User: The target is single-stranded DNA-binding protein.

Target sequence: MNKIAATGRVVADAELRFTAAGDPIASFRLASDVGFGDKKTTNWFACQIWGKRGEALAPHLTKGQQVTVFGQLTLREWTNKDGVKAISPDIRVDEIELQGGKQSTAPAKDGGSAPFHVTDEMIPF

Starting binder: SKLTAAEAAAEFEAILEENPDAGAPLPPDYFEMDPEDILDYFKQNAGQGGEADRDGARVMLEYLRELAERQ

Folding the sequences together gives this model.
Amino acid sequence: MNKIAATGRVVADAELRFTAAGDPIASFRLASDVGFGDKKTTNWFACQIWGKRGEALAPHLTKGQQVTVFGQLTLREWTNKDGVKAISPDIRVDEIELQGGKQSTAPAKDGGSAPFHVTDEMIPF
Amino acid sequence: SKLTAAEAAAEFEAILEENPDAGAPLPPDYFEMDPEDILDYFKQNAGQGGEADRDGARVMLEYLRELAERQ
């Protein structure tokens, strides 16, 4: 059992797929920088969000979106046909926060709604 | 020695036919993997897993079939 927290940016738009039972799976690559200056490195996490949260979030997990993911890390090992070992740092995401990304100024507001919206051109009645 | 998506799908399906409960975790980067790499990953990591692993195996097979249809 482990818990990883990683901040980074979505590399390409997330892939959304569904199991036979209809359960959603959102998958995306996360680029996470570690260190400073000449010692800076980038970790390329393979991230996966299961369930309705993944389905709801996938349209927002677009290239360049900054996120923080929290989840379980697995180091997936396998050997290709050339005998070369591949290791992928995979995250099963439990929690995710979208940061510094897409900002929507939807017209719908909670609280204090009024019959009229005043603009620079309008004189309130 | 390089397999097409159709050949990889056929071999993957044959493994599941022989071992219906076989599964492996869905690689979160499966959509970047070549068909042969998906099959090799499954052969190396497949076991009698839980529901999520069985779901993962079926998603991999469906993806291989989609690639095969694109030709």
């Amino acid at each position: 059992m482990n818990k990883i927290a990683a901040t980074g940016r979505v590399v390409a738009d997330a892939e959304l797929r569904f199991t036979a039972a209809g359960d959603p799976i959102a998958s995306f690559r996360l680029a996470s920088d570690v260190g400073f200056g000449d010692k800076k490195t980038t970790n390329w996490f393979a991230c996966q969000i299961w369930g309705k949260r993944g389905e709801a979030l996938a349209p927002h997990l677009t290239k360049g979106q900054q996120v923080t993911v929290f989840g379980q890390l697995t180091l997936r090992e396998w050997t290709n046909k050339d005998g070369v070992k591949a290791i992928s740092p995979d995250i099963r995401v439990d929690e995710i926060e979208l940061q510094g990304g897409k900002q929507s100024t939807a017209p719908a507001k909670d609280g204090g709604s009024a019959p009229f919206h005043v603009t620079d051109e309008m004189i309130p009645f | 020695s390089k397999l097409t998506a159709a050949e990889a799908a056929a071999e993957f399906e044959a493994i599941l036919e022989e071992n219906p409960d076989a599964g492996a975790p869905l690689p979160p980067d499966y959509f970047e993997m070549d068909p042969e790499d998906i099959l090799d990953y499954f052969k190396q990591n497949a076991g009698q897993g839980g529901e999520a692993d069985r779901d993962g195996a079926r998603v991999m097979l469906e993806y291989l079939r989609e690639l095969a249809e694109r030709q």

All structures and binding effects discussed here are computed, not measured.

The first trial puts leucine in place of the binder's Phe31, methionine in place of Glu32 and phenylalanine in place of Tyr63. What happens?

Advisor: Phe31 rests against target Glu15 and Ser27, Glu32 forms a salt bridge with target Arg29, and Tyr63 grazes target Arg17. Predicted binding is weaker, so the starting binder remains the working design. The variant has no reliable placement. Losing the aromatic ring at 31 may matter, but no swap is isolated.

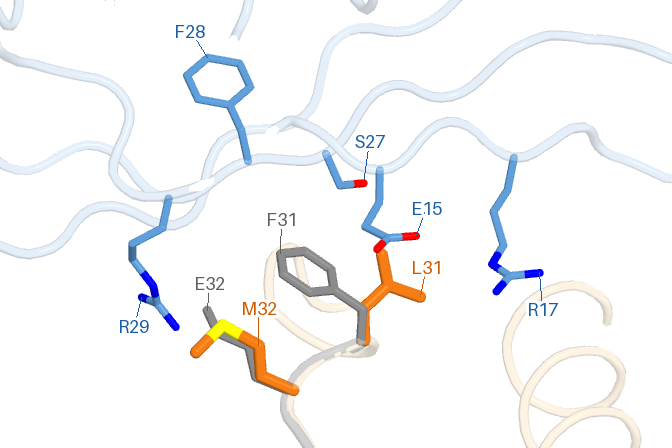
Leucine in place of Phe31 and methionine in place of Glu32, overlaid on the earlier pose near target Glu15 and Arg29 (old side chains gray, new orange, target blue). Only one of the repeated predictions is pictured each time, with dashes for its possible hydrogen bonds; the text follows the consensus of the predictions, so the two can differ.

User: What about glycine in place of Pro28, glutamate in place of Ala52 and isoleucine in place of Val59?

Advisor: Pro28, in the binder's loop, lies against target Ala46, Cys47, Gln48 and Asp90. In helix 3, Ala52 brushes target Trp50, and Val59 skims the strand around target Arg17. Predicted affinity increases, and this becomes the working design.

Glu52 meets Trp50 and pairs with target Arg92, while Ile59 presses against Arg17. Gly28 makes only light contact, but neighboring Pro27 gains a backbone hydrogen bond to Gln48. Longer helix side chains and a more flexible loop may both help.

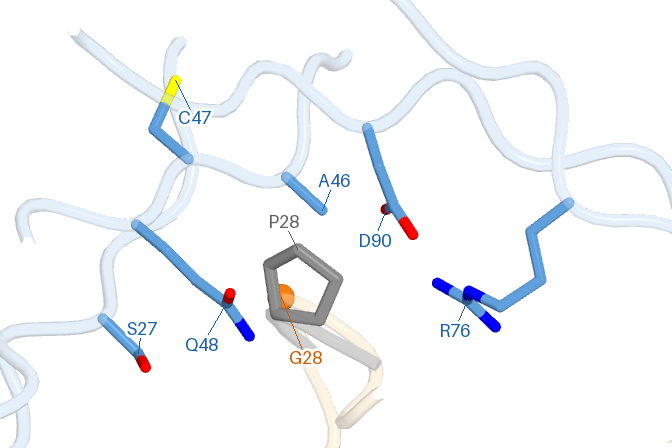
Glycine in place of Pro28, near target Ala46, Gln48 and Asp90.

User: And asparagine in place of Asp29, phenylalanine in place of Tyr63 and arginine in place of Glu66?

Advisor: Asp29 forms salt bridges with target Arg29 and Arg76. Glu66 pairs with target Arg17, which Tyr63 grazes. By the model, this variant is far less likely to bind. Its position is uncertain, but removing two acids that face arginines, and making one positive, probably spoils the charge match.

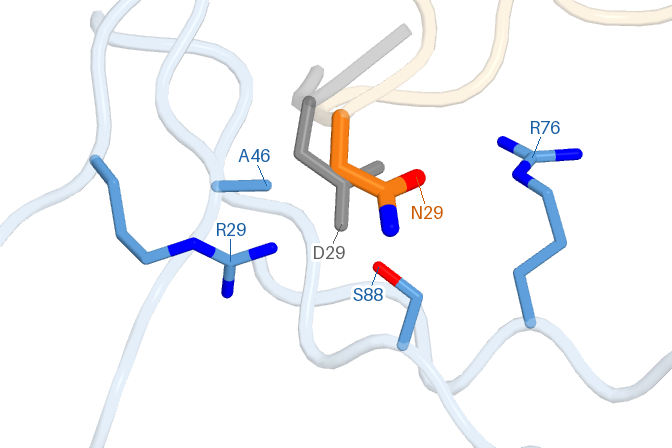
Asparagine in place of Asp29, near target Arg29 and Arg76.

User: What follows from arginine in place of Pro27, serine in place of Asp40 and aspartate in place of Tyr41?

Advisor: Pro27 touches target Arg76 besides bonding to Gln48. In helix 2, Asp40 and Tyr41 lean on target Trp78, with Tyr41 also against Arg76. Predicted binding is much stronger, and all three swaps enter the working design.

Arg27 lies along Arg76 and Trp78, despite the like charge of the arginines, and hydrogen-bonds to target Ser88. Ser40 bonds to target Thr79's backbone. Asp41 keeps the Trp78 contact and pairs with Arg76, perhaps offsetting that repulsion. Binder Gly28 also gains a backbone-to-backbone hydrogen bond with target Phe28. The gain plausibly reflects this whole network.

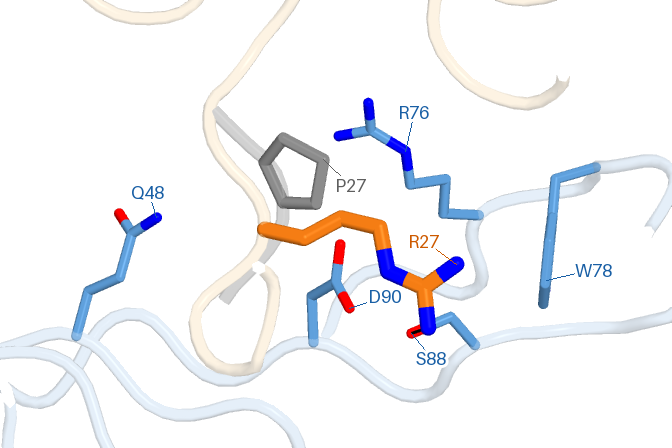
Arginine in place of Pro27, near target Arg76, Trp78 and Ser88.

User: How about lysine in place of Arg27, phenylalanine in place of Glu36 and leucine in place of Ile59?

Advisor: Arg27 contacts target Arg76, Trp78 and Ser88, Glu36 touches target Lys81, and Ile59 meets target Arg17. Predicted affinity decreases sharply, and no dependable complex emerges. Lysine keeps the charge but lacks arginine's flat, hydrogen-bonding tip, which may be part of the cost.

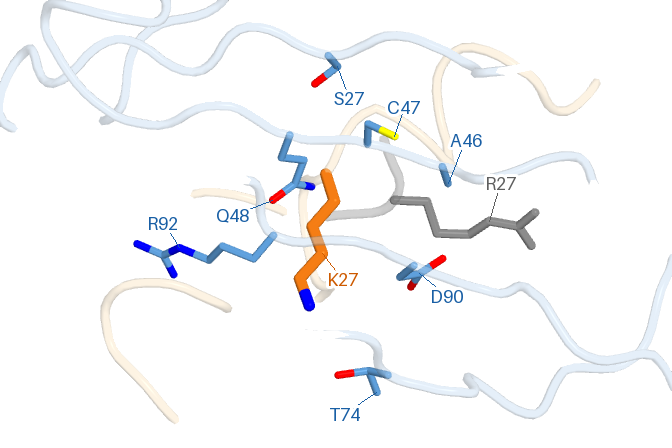
Lysine in place of Arg27, overlaid on the earlier pose near target Gln48 and Asp90.

User: And proline in place of Gly28, with phenylalanine in place of Tyr30?

Advisor: Gly28 bonds to target Phe28's backbone, while Tyr30 hydrogen-bonds to target Arg17 and touches target Ser27. The pair makes predicted binding much weaker, with the placement unresolved. The starting loop accommodates proline, but the present arrangement may need glycine's flexibility or its backbone NH. Tyr30's hydroxyl disappears too.

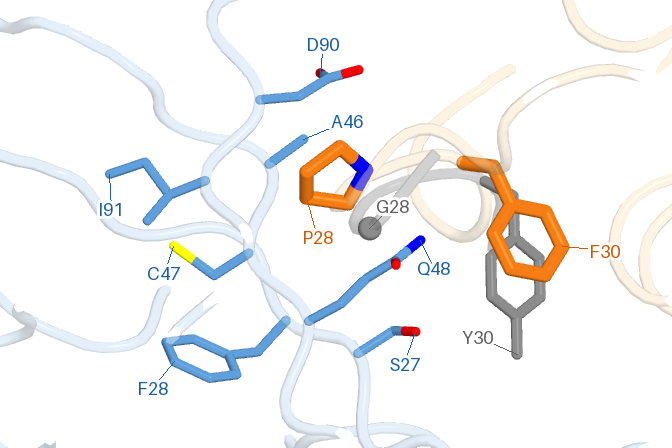
Proline in place of Gly28 and phenylalanine in place of Tyr30, overlaid on the earlier pose near target Ser27 and Phe28.

User: What about histidine in place of Gly28 and lysine in place of Phe31?

Advisor: Both old residues contact target Phe28, and Phe31 also covers target Glu15 and Ser27. The model rates binding much less likely and cannot settle the binder's position. Histidine may crowd the closely approaching backbones, while lysine gives up the ring's broad surface.

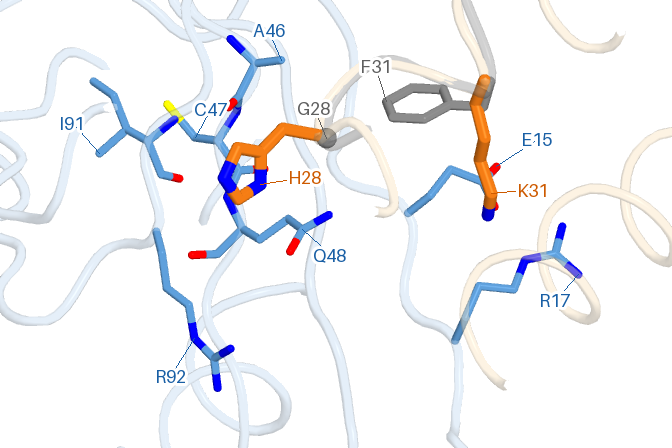
Histidine in place of Gly28 and lysine in place of Phe31, overlaid on the earlier pose near target Glu15 and Gln48.

User: How does the binder fare with asparagine in place of Asp34, methionine in place of Asn45 and glutamine in place of Tyr63?

Advisor: Asp34 pairs with target Lys81, Asn45 touches target Arg76 and bonds to target Glu77's backbone, and Tyr63 brushes target Arg17. There is a large decrease in predicted affinity. The new contacts are uncertain, but losing Asp34's charge and Asn45's amide could explain it.

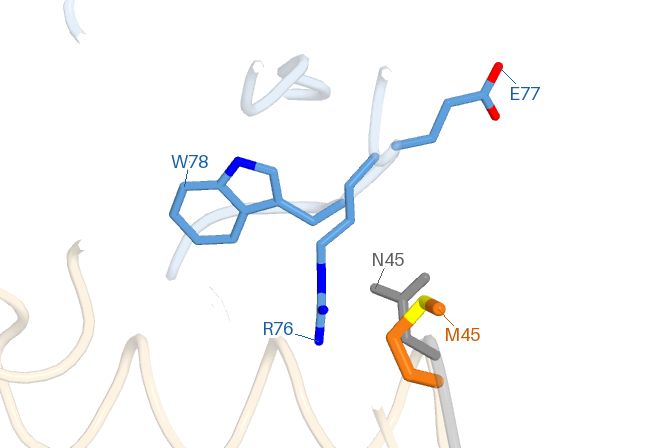
Methionine in place of Asn45, overlaid on the earlier pose near target Arg76 and Glu77.

User: And isoleucine in place of Asp34, glutamate in place of Asp37 and valine in place of Glu66?

Advisor: Both aspartates pair with target Lys81. Asp37 also bonds to its backbone and touches target Trp78, while Glu66 pairs with target Arg17. Predicted binding is far weaker, without a trustworthy structure. Two salt bridges become impossible, and glutamate may be too long at 37.

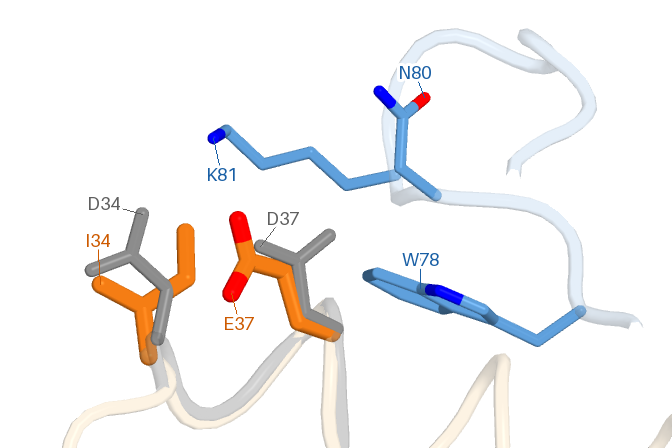
Glutamate in place of Asp37 and isoleucine in place of Asp34, overlaid on the earlier pose near target Trp78 and Lys81.

User: What comes of glutamate in place of Gln44 and isoleucine in place of Glu62?

Advisor: Gln44 sits against target Trp78 and hydrogen-bonds to target Thr79's backbone and side chain. Glu62 has no consistent target contact. This design is much less likely to bind, by the model, and its placement is unclear. Glutamate lacks glutamine's hydrogen-bond donor, a plausible cause, though an indirect effect from position 62 remains possible.

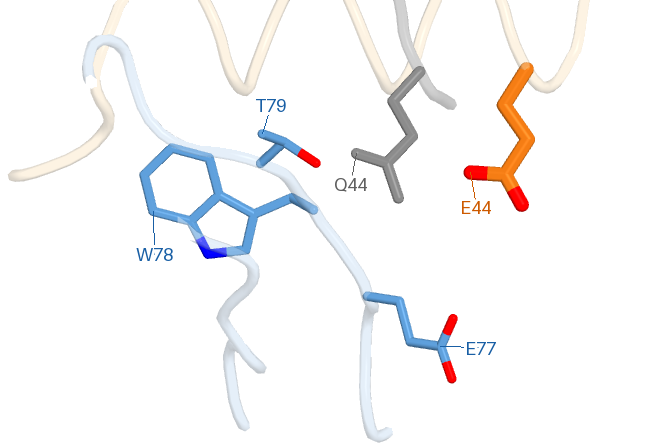
Glutamate in place of Gln44, overlaid on the earlier pose near target Trp78 and Thr79.

User: How about tryptophan in place of Gly28, tryptophan in place of Asp37 and glutamine in place of Ser40?

Advisor: The old residues bond to the target's backbone at Phe28, Lys81 and Thr79, respectively. Predicted affinity decreases steeply. No firm arrangement emerges, possibly because larger side chains cannot fit where small ones approach so closely.

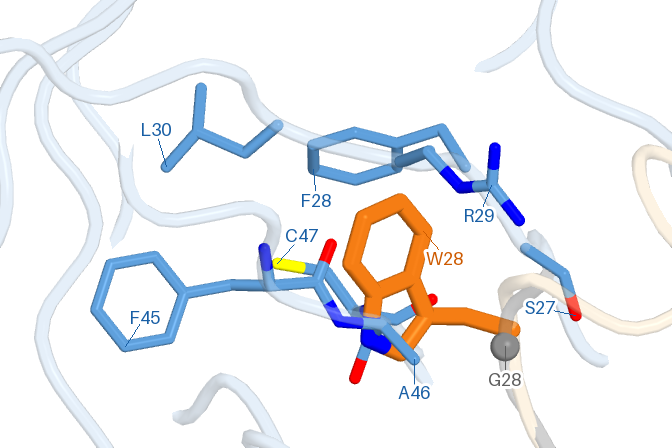
Tryptophan in place of Gly28, overlaid on the earlier pose near target Phe28 and Ala46.

User: And asparagine in place of Leu26, asparagine in place of Gly28 and alanine in place of Glu32?

Advisor: Leu26 rests on target Ile25 and bonds through its backbone to target Gln48. Gly28 bonds to target Phe28, and Glu32 pairs with target Arg29. Much weaker binding is predicted, with no clear docking position. Losing leucine's hydrophobic contact or crowding position 28 could contribute.

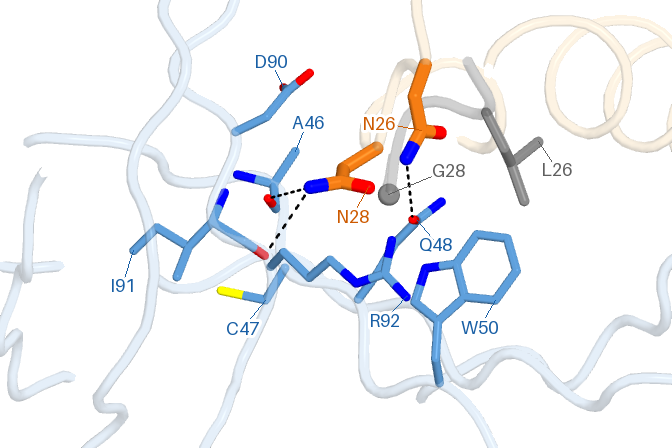
Asparagine in place of both Gly28 and Leu26, near target Gln48 and Trp50.

User: What about glutamate in place of Arg27, aspartate in place of Tyr30 and aspartate in place of Glu52?

Advisor: On the target, Arg27 contacts Arg76, Trp78 and Ser88, Tyr30 contacts Arg17 and Ser27, and Glu52 reaches Trp50 and Arg92. Binding becomes far less likely, by the model, and the contacts cannot be read reliably. The shorter side chains may lose reach and packing, even though acids would seem to suit the nearby arginines.

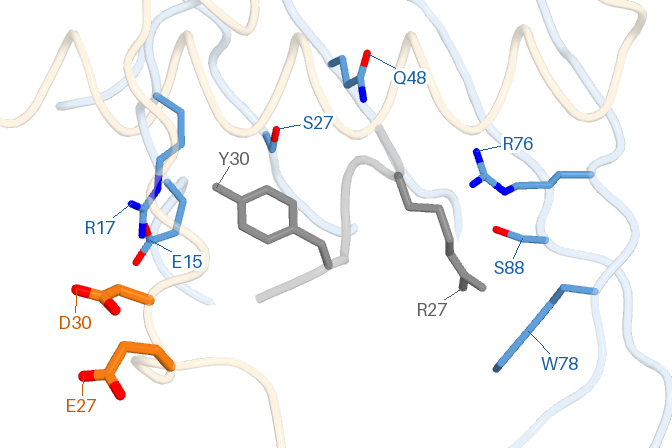
Glutamate in place of Arg27 and aspartate in place of Tyr30, overlaid on the earlier pose near target Arg17 and Arg76.

User: And aspartate in place of Glu36, with methionine in place of Glu52?

Advisor: Glu36 touches target Lys81, while Glu52 lies on target Trp50 and pairs with target Arg92. Predicted affinity decreases. Asp36 still touches Lys81, and Met52 meets both Trp50 and Arg92, but without the salt bridge. That loss is a likely contributor, though binder Asp55 also loses its bond to target Ala20's backbone.

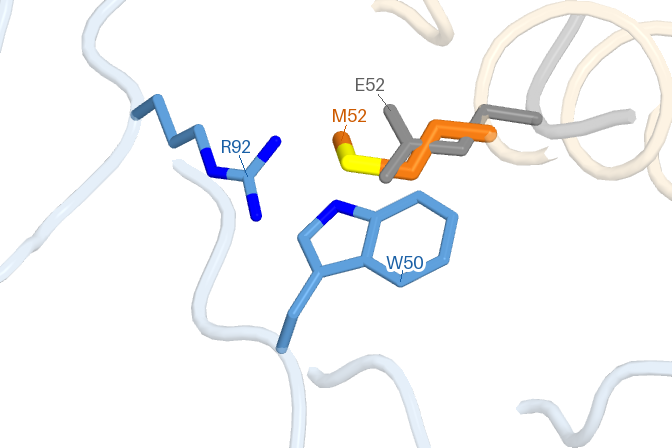
Methionine in place of Glu52, near target Trp50 and Arg92.

User: What happens with asparagine in place of Ser40 and arginine in place of Tyr63?

Advisor: Ser40 bonds to target Thr79's backbone, and Tyr63 only skims target Arg17. Predicted binding is much weaker, and the complex is poorly defined. Asparagine may not fit serine's space, or the new arginine may repel Arg17.

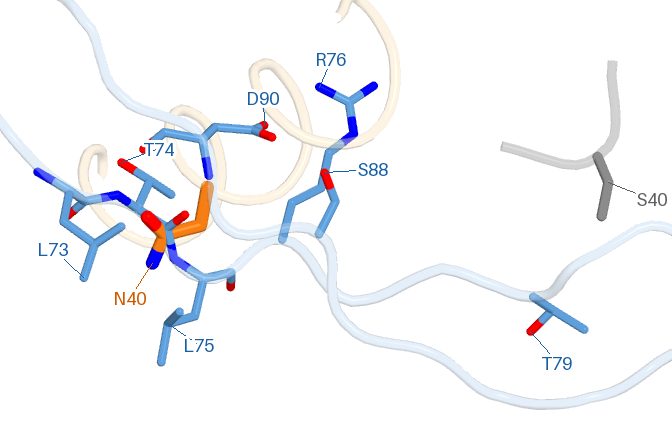
Asparagine in place of Ser40, overlaid on the earlier pose near target Arg76 and Thr79.

User: How about tyrosine in place of Phe31 and isoleucine in place of Glu32?

Advisor: Phe31 covers target Glu15, Ser27 and Phe28, while Glu32 lies against target Arg29 in a salt bridge. This variant is more likely to bind, by the model, and becomes the working design.

Tyr31 keeps the ring's contacts, extends to target Asp13 and Ala14, and hydrogen-bonds to the backbones of Asp13 and Ser27. Ile32 still leans on Arg29. These additions may outweigh losing the salt bridge and binder Tyr30's contacts, although neither swap is tested alone.

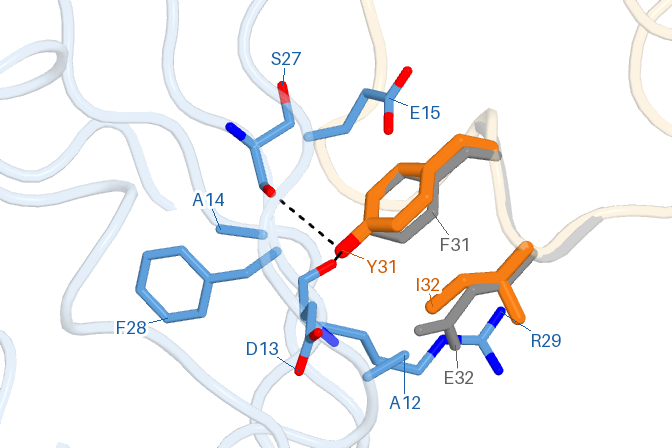
Tyrosine in place of Phe31 and isoleucine in place of Glu32, near target Asp13, Ser27 and Arg29.

User: And alanine in place of Asn45, with serine in place of Asp55?

Advisor: Asn45 touches target Arg76 and bonds to target Glu77's backbone. Asp55 does likewise with target Thr19 and Ala20. Predicted affinity decreases greatly. Ala45 and Ser55 scarcely reach Arg76 and Thr19, and both hydrogen bonds vanish, suggesting that these side chains are too short.

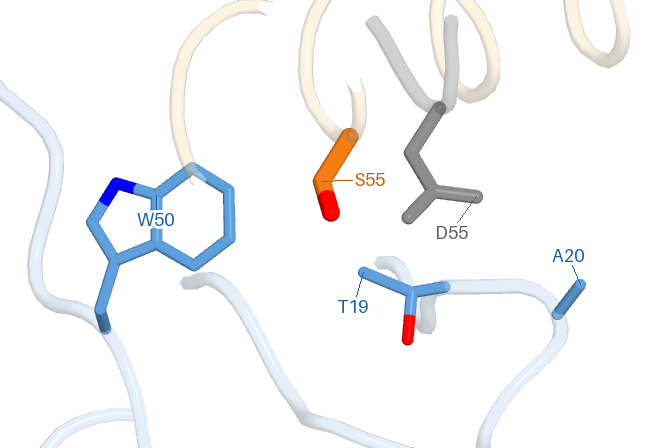
Serine in place of Asp55, near target Thr19 and Ala20.

User: Which design is best overall, and what does this target want?

Advisor: The working design carrying Arg27, Gly28, Tyr31, Ile32, Ser40, Asp41, Glu52 and Ile59 is best, with a confidently modelled interface and far stronger predicted binding than the start.

Its sequence: SKLTAAEAAAEFEAILEENPDAGAPLRGDYYIMDPEDILSDFKQNAGQGGEEDRDGARIMLEYLRELAERQ

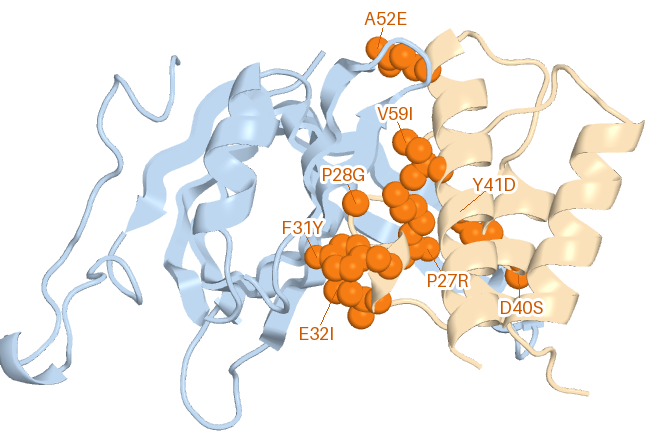
The whole final complex, with the target pale blue, the binder pale orange and side chains that differ from the start as orange spheres.

Because the swaps come in groups, individual preferences are inferences. In the binder's loop, the predictions favor hydrophobic Leu26, Arg27 against target Trp78, glycine at 28 for a close backbone approach, and a hydrogen-bonding aromatic ring at 31. Position 32 need not be charged.

They favor acids facing the target's basic residues: binder positions 29 with Arg29, 34 and 37 with Lys81, 41 with Arg76, 52 with Arg92, and 66 with Arg17. Binder Ser40, Gln44, Asn45 and Asp55 supply polar groups sized to reach the target's backbone, while Ile59 adds packing.

The predictions argue against bulk at 28 or 40, dropping the ring at 31, neutralizing or reversing those acids, and trimming the side chains that bond to the target's backbone.